User: The target is the chaperone modulator CbpM from an unclassified Undibacterium.

Target sequence: MKLTIEGHVWLNNEGACSAQDLIEVSGLSSEELDELIANGVILPIDEQADRPLFQSHYLVTATTARRLRDDFELDQNGLVLALTLMRRIDELQEQLKAAHAQFDHAMLNQR

Starting minibinder: MPRLTPEEYEELLDELESKLEEEGREALAEASELLSPDQADNLERFVREEYRKVLDEIDELRDAFRRQNQ

Predicted structure:
């Protein structure tokens, strides 16, 4: 089941999408997507499948890749590095969000 | 259950800030090795813009925490 797209082409992790879905939604070429897969930026659910599927959160990743390419004039090597760094930023932001939630919970229990 | 004391929360903010700054420096060093000069400049602009957003968020949380800290 898909949720309504909120802002961009955001979908919850309730489904899988095809490589063609990634291309059509993001505006990347098939060659650009293939490079991101080859470099491990976008990973298939089953690496051994003949027709790989991807977790739907990769729709956001692919759209971000197109934005970074356009905004920063990055070639494929620069784009792979930038997307790797964006993944690290996302991980750090999740840590920050978790820490803040735990701190807010402790403050509420003070009372 | 993970509970953060005020001291642990501030320490975590400092650690996340330090990690982000270190990763930014490493990214620019890697860009110098792997990319053309023009591409390395483009990536530097990306790092400055994207990492600054998160650093500002950490600063805001630190300031709010210090205002609450008695």
């Amino acid at each position: 089941m898909k949720l309504t797209i909120e802002g961009h082409v955001w979908l919850n992790n309730e489904g899988a999408c095809s490589a063609q879905d990634l291309i059509e939604v993001s505006g990347l070429s098939s060659e650009e997507l293939d490079e991101l897969i080859a470099n491990g930026v976008i990973l298939p659910i089953d690496e051994q499948a003949d027709r790989p599927l991807f977790q739907s959160h990769y729709l956001v990743t692919a759209t971000t890749a197109r934005r970074l390419r356009d905004d920063f004039e990055l070639d494929q090597n620069g784009l792979v590095l930038a997307l790797t760094l964006m993944r690290r930023i996302d991980e750090l932001q999740e840590q920050l969000k978790a820490a803040h939630a735990q701190f807010d919970h402790a403050m509420l229990n003070q009372r | 259950m993970p509970r953060l004391t005020p001291e642990e929360y501030e320490e975590l903010l400092d650690e996340l800030e330090s990690k982000l700054e270190e990763e930014g420096r490493e990214a620019l060093a890697e860009a110098s090795e792997l990319l053309s000069p023009d591409q390395a400049d483009n990536l530097e602009r990306f790092v400055r813009e994207e990492y600054r957003k998160v650093l500002d968020e950490i600063d805001e949380l630190r300031d709010a925490f210090r205002r609450q800290n008695q």

All structures and outcomes here are predictions, with no binding measurements behind them. What does P6I/L20M/A31L/Q39N do to the binder?

Expert: It ranks far lower than the starting design, which remains the template. The variant has no reliable pose. Binder Q39 originally hydrogen bonds to the backbone of target E73 and D75, which the shorter asparagine may struggle to reach, though any of the mutations could contribute.

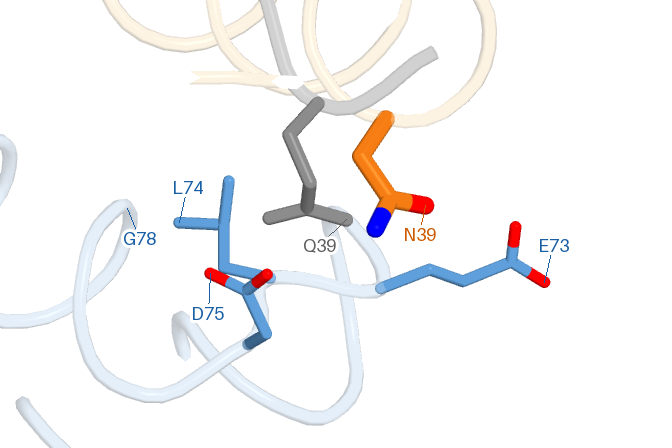
Q39N overlaid on the starting pose near target E73, L74, D75 and G78, with the old side chain gray, the new orange and the target blue. Each close-up shows one of several predicted models, with close polar atoms joined by dashes; the discussion ignores those that don't recur across predictions.

User: What about L20F/E23R/R45H/F46D?

Expert: This is computed to be strongly unfavorable, and its placement is uncertain. In the template, F46 lies against target L68, F72, A82, L85 and M86, a greasy patch ill suited to aspartate. E23R also replaces a salt bridge partner of target R88 with a like charge.

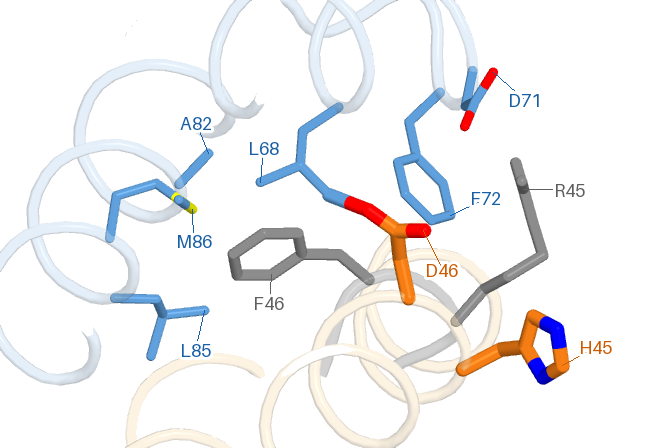
F46D/R45H with target L68, D71, F72, A82, L85 and M86.

User: And R3D/F46M/E49R/A64M?

Expert: It ranks higher and becomes the template. Unlike the old arginine, D3 engages the target, hydrogen bonding to H105 and N109 and touching A106. R49 keeps the contact with target F72 and adds a salt bridge to D71. M46 covers less of the hydrophobic patch, and M64 only grazes target H100. The new polar contacts plausibly help, but none is tested alone.

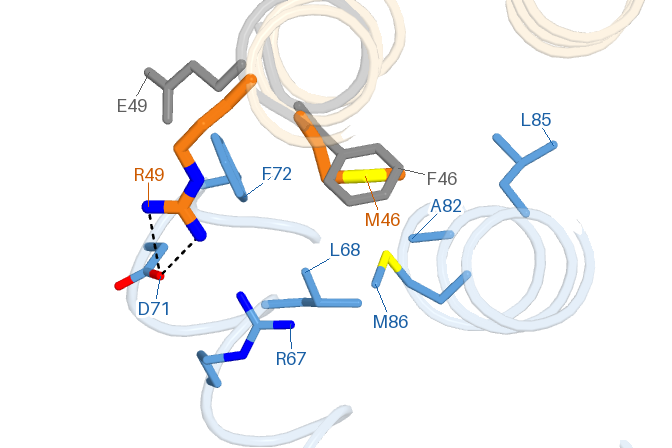
F46M/E49R with target D71, F72, A82 and L85.

User: How does L43V/Y51H fare?

Expert: The pair is computed to be favorable and joins the template. The smaller V43 meets target G78 instead of L81 and A82, while H51 rests on target I89 as tyrosine did. Binder L35 gains target L81, binder E23 reaches L92, and binder E30 pairs with R88, suggesting that the helices settle differently.

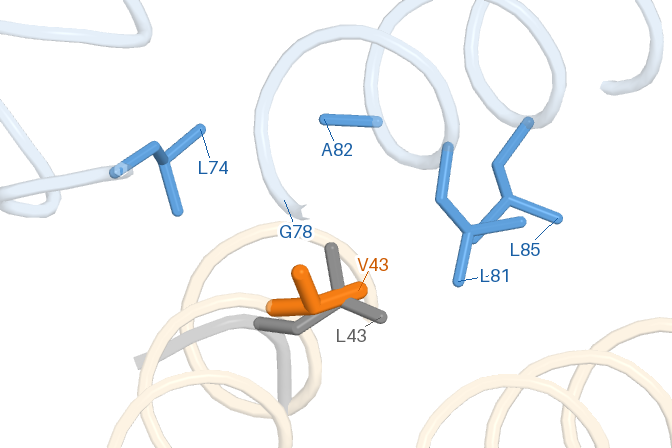
L43V with target G78, L81 and A82.

User: What happens with L20R/E57G?

Expert: The rank is about the same, so the template stays. R20 still leans on target L92, presumably through its hydrocarbon stem. G57 gives up most of the contact with target L96, which suggests that the glutamate is dispensable.

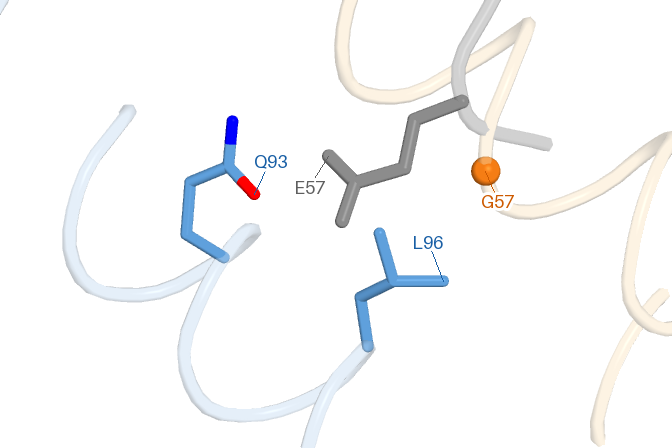
E57G with target Q93 and L96.

User: And S32R/F65N?

Expert: It is computed to be neutral and is not kept. Binder position 32 has no stable target contact either way. N65 loses most of the aromatic ring's packing against target F103, apparently at little cost.

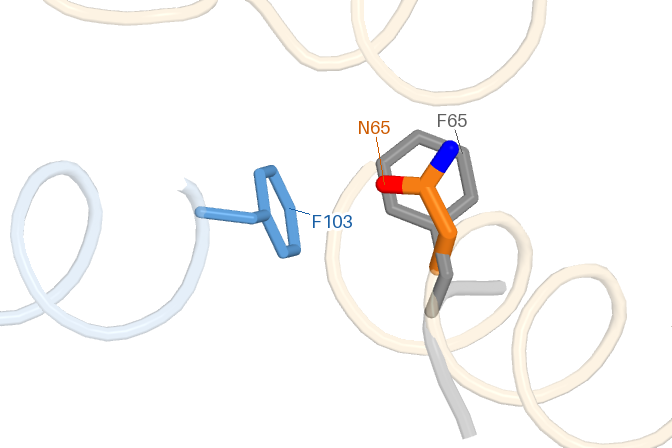
F65N with target F103.

User: What does P6M/K19Y/E23P/E50H do?

Expert: It ranks far below the template. Y19 adds a hydrogen bond to target R88, M6 sits more fully on F103, and H50 still reaches M86 and I89. However, P23 leaves target L92, and binder E30 loses its salt bridge. Proline lacks the backbone NH that a helix relies on, so distortion of the binder's first helix is a plausible cause.

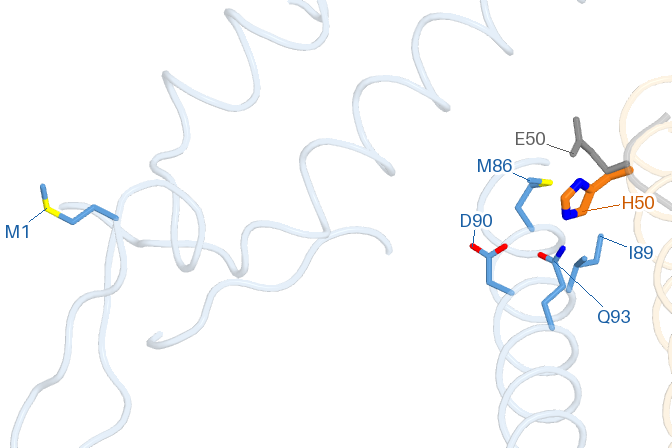
E50H with target M86, I89, D90 and Q93.

User: How about Q39R/R49I/E50V/E57D?

Expert: This set is computed to be highly unfavorable. R39 keeps the backbone hydrogen bond to target E73 but loses the one to D75, and I49 cannot form the salt bridge with target D71. D57 falls away from target L96, while V50 preserves its contacts. The polar losses around the target's loop may matter most.

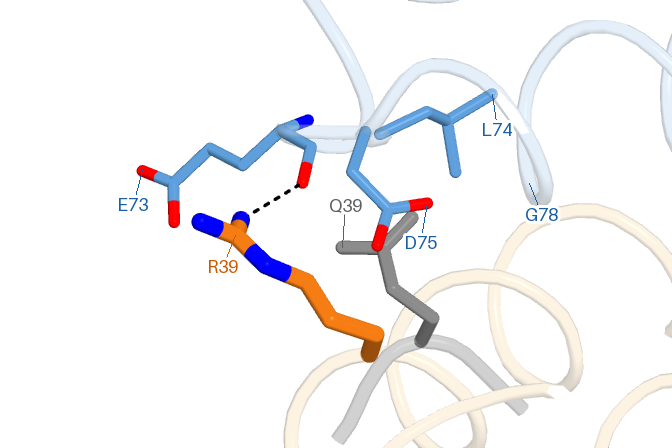
Q39R with target E73, L74 and D75.

User: And T5V/E23Q/R45K/M46L?

Expert: It ranks level with the template, which stays. K45 still touches target F72 but drops the hydrogen bond to its backbone. L46 keeps target F72 and trades A82, L85 and M86 for L68. Q23 shifts from target L92 to R88, and V5 stays off the interface.

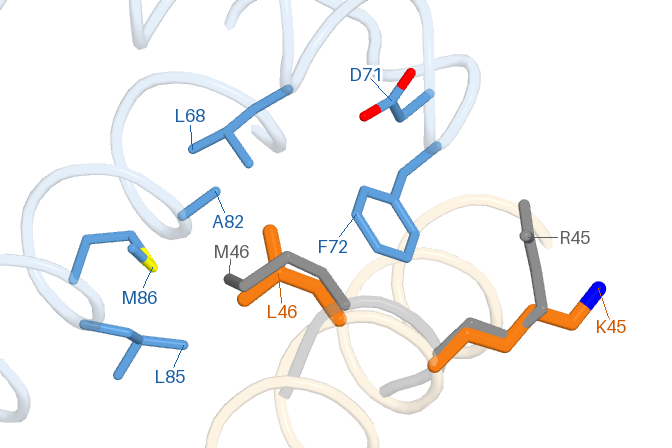
M46L/R45K with target L68, F72, A82, L85 and M86.

User: What comes of E23R/L35F/K53M/E57D?

Expert: It ranks much lower, without a dependable pose to explain why. R23 might repel target R88, and F35 might crowd target N77, G78 and L81, where the template's leucine fits.

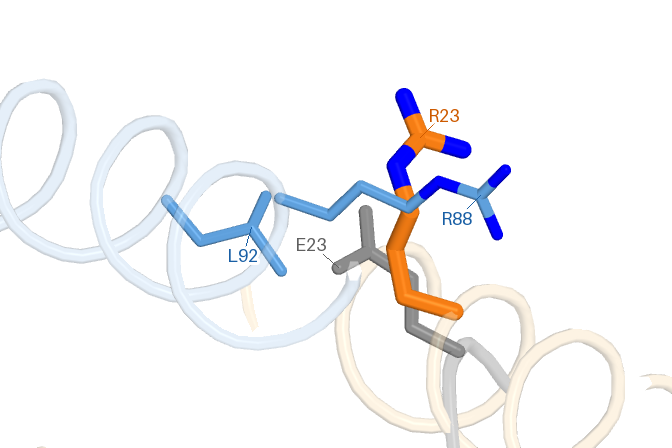
E23R with target R88 and L92.

User: And E15D/Q70A?

Expert: The ranking is essentially unchanged, and the template stands. Neither binder position makes lasting contact with the target before or after mutation.

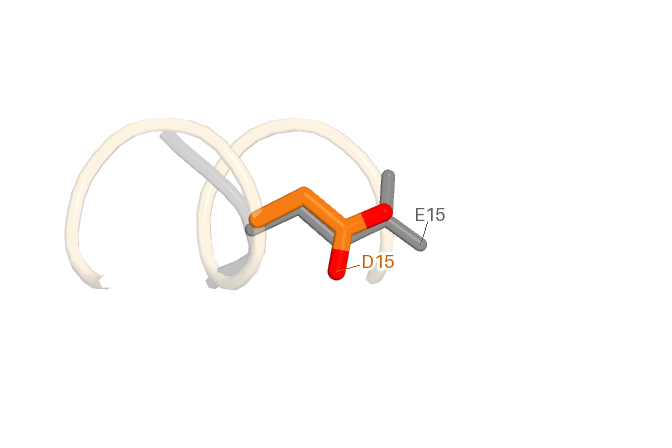
E15D, with no target residue near enough to draw.

User: What about L16F/E57D?

Expert: This variant ties with the template and is not adopted. F16 lies against target Q95 and L96 as leucine did, so there seems to be room for a ring. The shorter D57 only brushes target Q93 and L96.

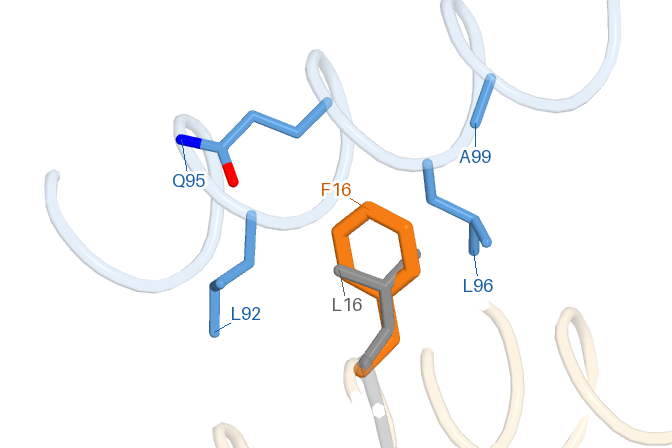
L16F with target L92, Q95, L96 and A99.

User: How does L4Y/Q39R/H51D/L61V compare?

Expert: It is computed to be very unfavorable. R39 forms a salt bridge with target D75 but loses glutamine's backbone hydrogen bonds. D51 nearly lets go of target I89, V61 loses L96, and Y4 keeps Q102. The new charge pair seemingly cannot offset these losses.

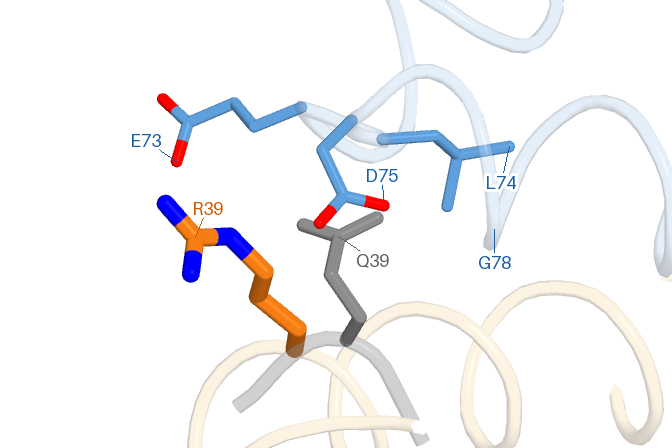
Q39R with target E73, L74, D75 and G78.

User: And K19F/Q39H?

Expert: The pair ranks far lower. F19 retains the contact with target L92. H39 hydrogen bonds to target D75, but glutamine's bonds to the E73 and D75 backbone are gone. That makes Q39H the likelier cause, although contacts also shift elsewhere.

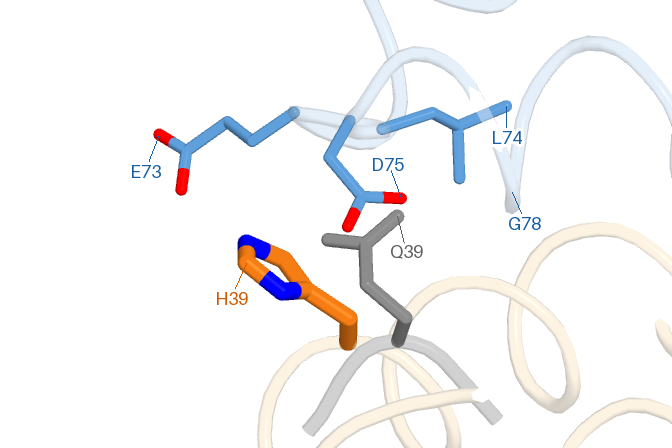
Q39H with target E73, L74 and D75.

User: What does E23A/Q39D/N42S/V43I do?

Expert: It is computed to be strongly unfavorable, and no trustworthy pose emerges. D39 would bring negative charge beside target E73 and D75. S42 may be too short to reproduce asparagine's hydrogen bonds to the backbone of target F72 and E73.

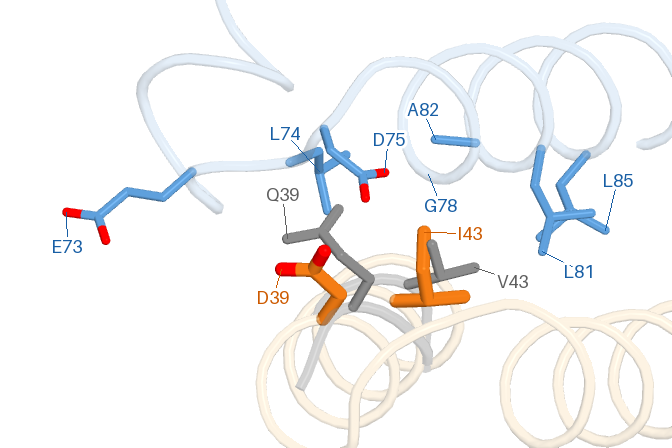
Q39D/V43I with target E73, D75, G78, L81 and A82.

User: How about K19G/E23M/V43I/L61F?

Expert: It ranks about even, leaving the template in place. I43 adds target L81 and A82 to its G78 contact, M23 spans target R88 and L92, and F61 keeps L96 and H100. G19 largely loses target L92, so gains and losses may cancel.

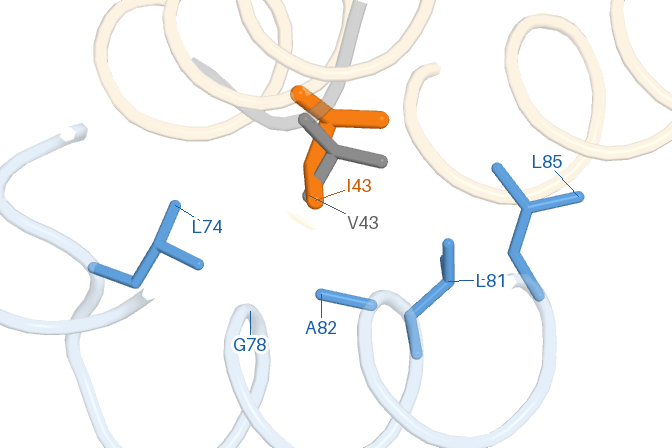
V43I with target G78, L81 and A82.

User: And M1P/M46F/E57G/I58L?

Expert: The computed effect is neutral, so it is not carried forward. F46 gains target L68 and loses L85, and L58 keeps target L96. Binder P1 and G57 now only skim target Q102 and L96, respectively. Methionine thus seems to have no clear advantage over phenylalanine at position 46.

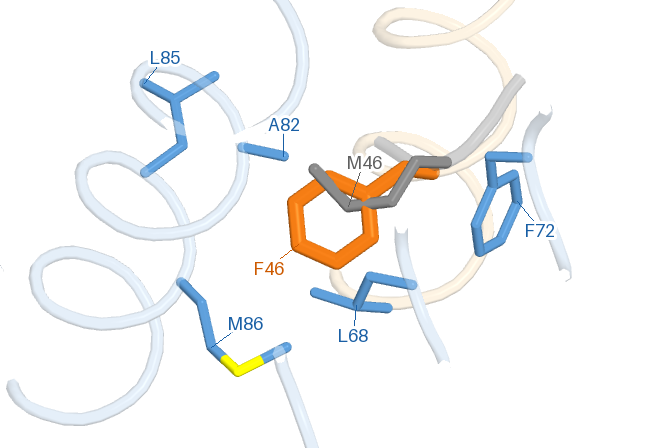
M46F with target L68, F72, A82, L85 and M86.

User: Which design is best overall, and what does this target want?

Expert: The best carries R3D/F46M/E49R/A64M plus L43V/Y51H.

Its sequence: MPDLTPEEYEELLDELESKLEEEGREALAEASELLSPDQADNVERMVRREHRKVLDEIDELRDMFRRQNQ

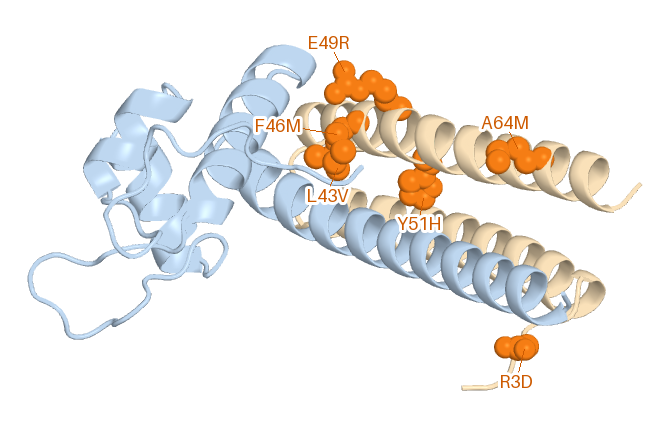
The final complex, with the target pale blue, the binder pale orange and side chains that differ from the start as orange spheres.

The predictions most consistently favor glutamine at binder position 39, hydrogen bonding to the backbone of the target's E73 to D75 loop. Every variant replacing it ranks far lower, though each carries other mutations too. Nearby, binder N42 and R45 also bond to target backbone, and R49 supplies a positive partner for target D71.

Along the target's helix, they favor hydrophobic packing: methionine, leucine or phenylalanine at binder position 46 against target F72 and its neighbors, and valine or isoleucine at 43 beside target G78. Binder H51 covers target I89, binder L16, I58 and L61 surround L96, and binder Y9 meets A99, H100 and F103. Binder positions 15, 32, 57, 65 and 70 appear tolerant.

Judging from combined mutations, the predictions favor avoiding aspartate at binder positions 46 and 51, which face hydrophobic surface, and proline or arginine at 23, within a helix and close to target R88.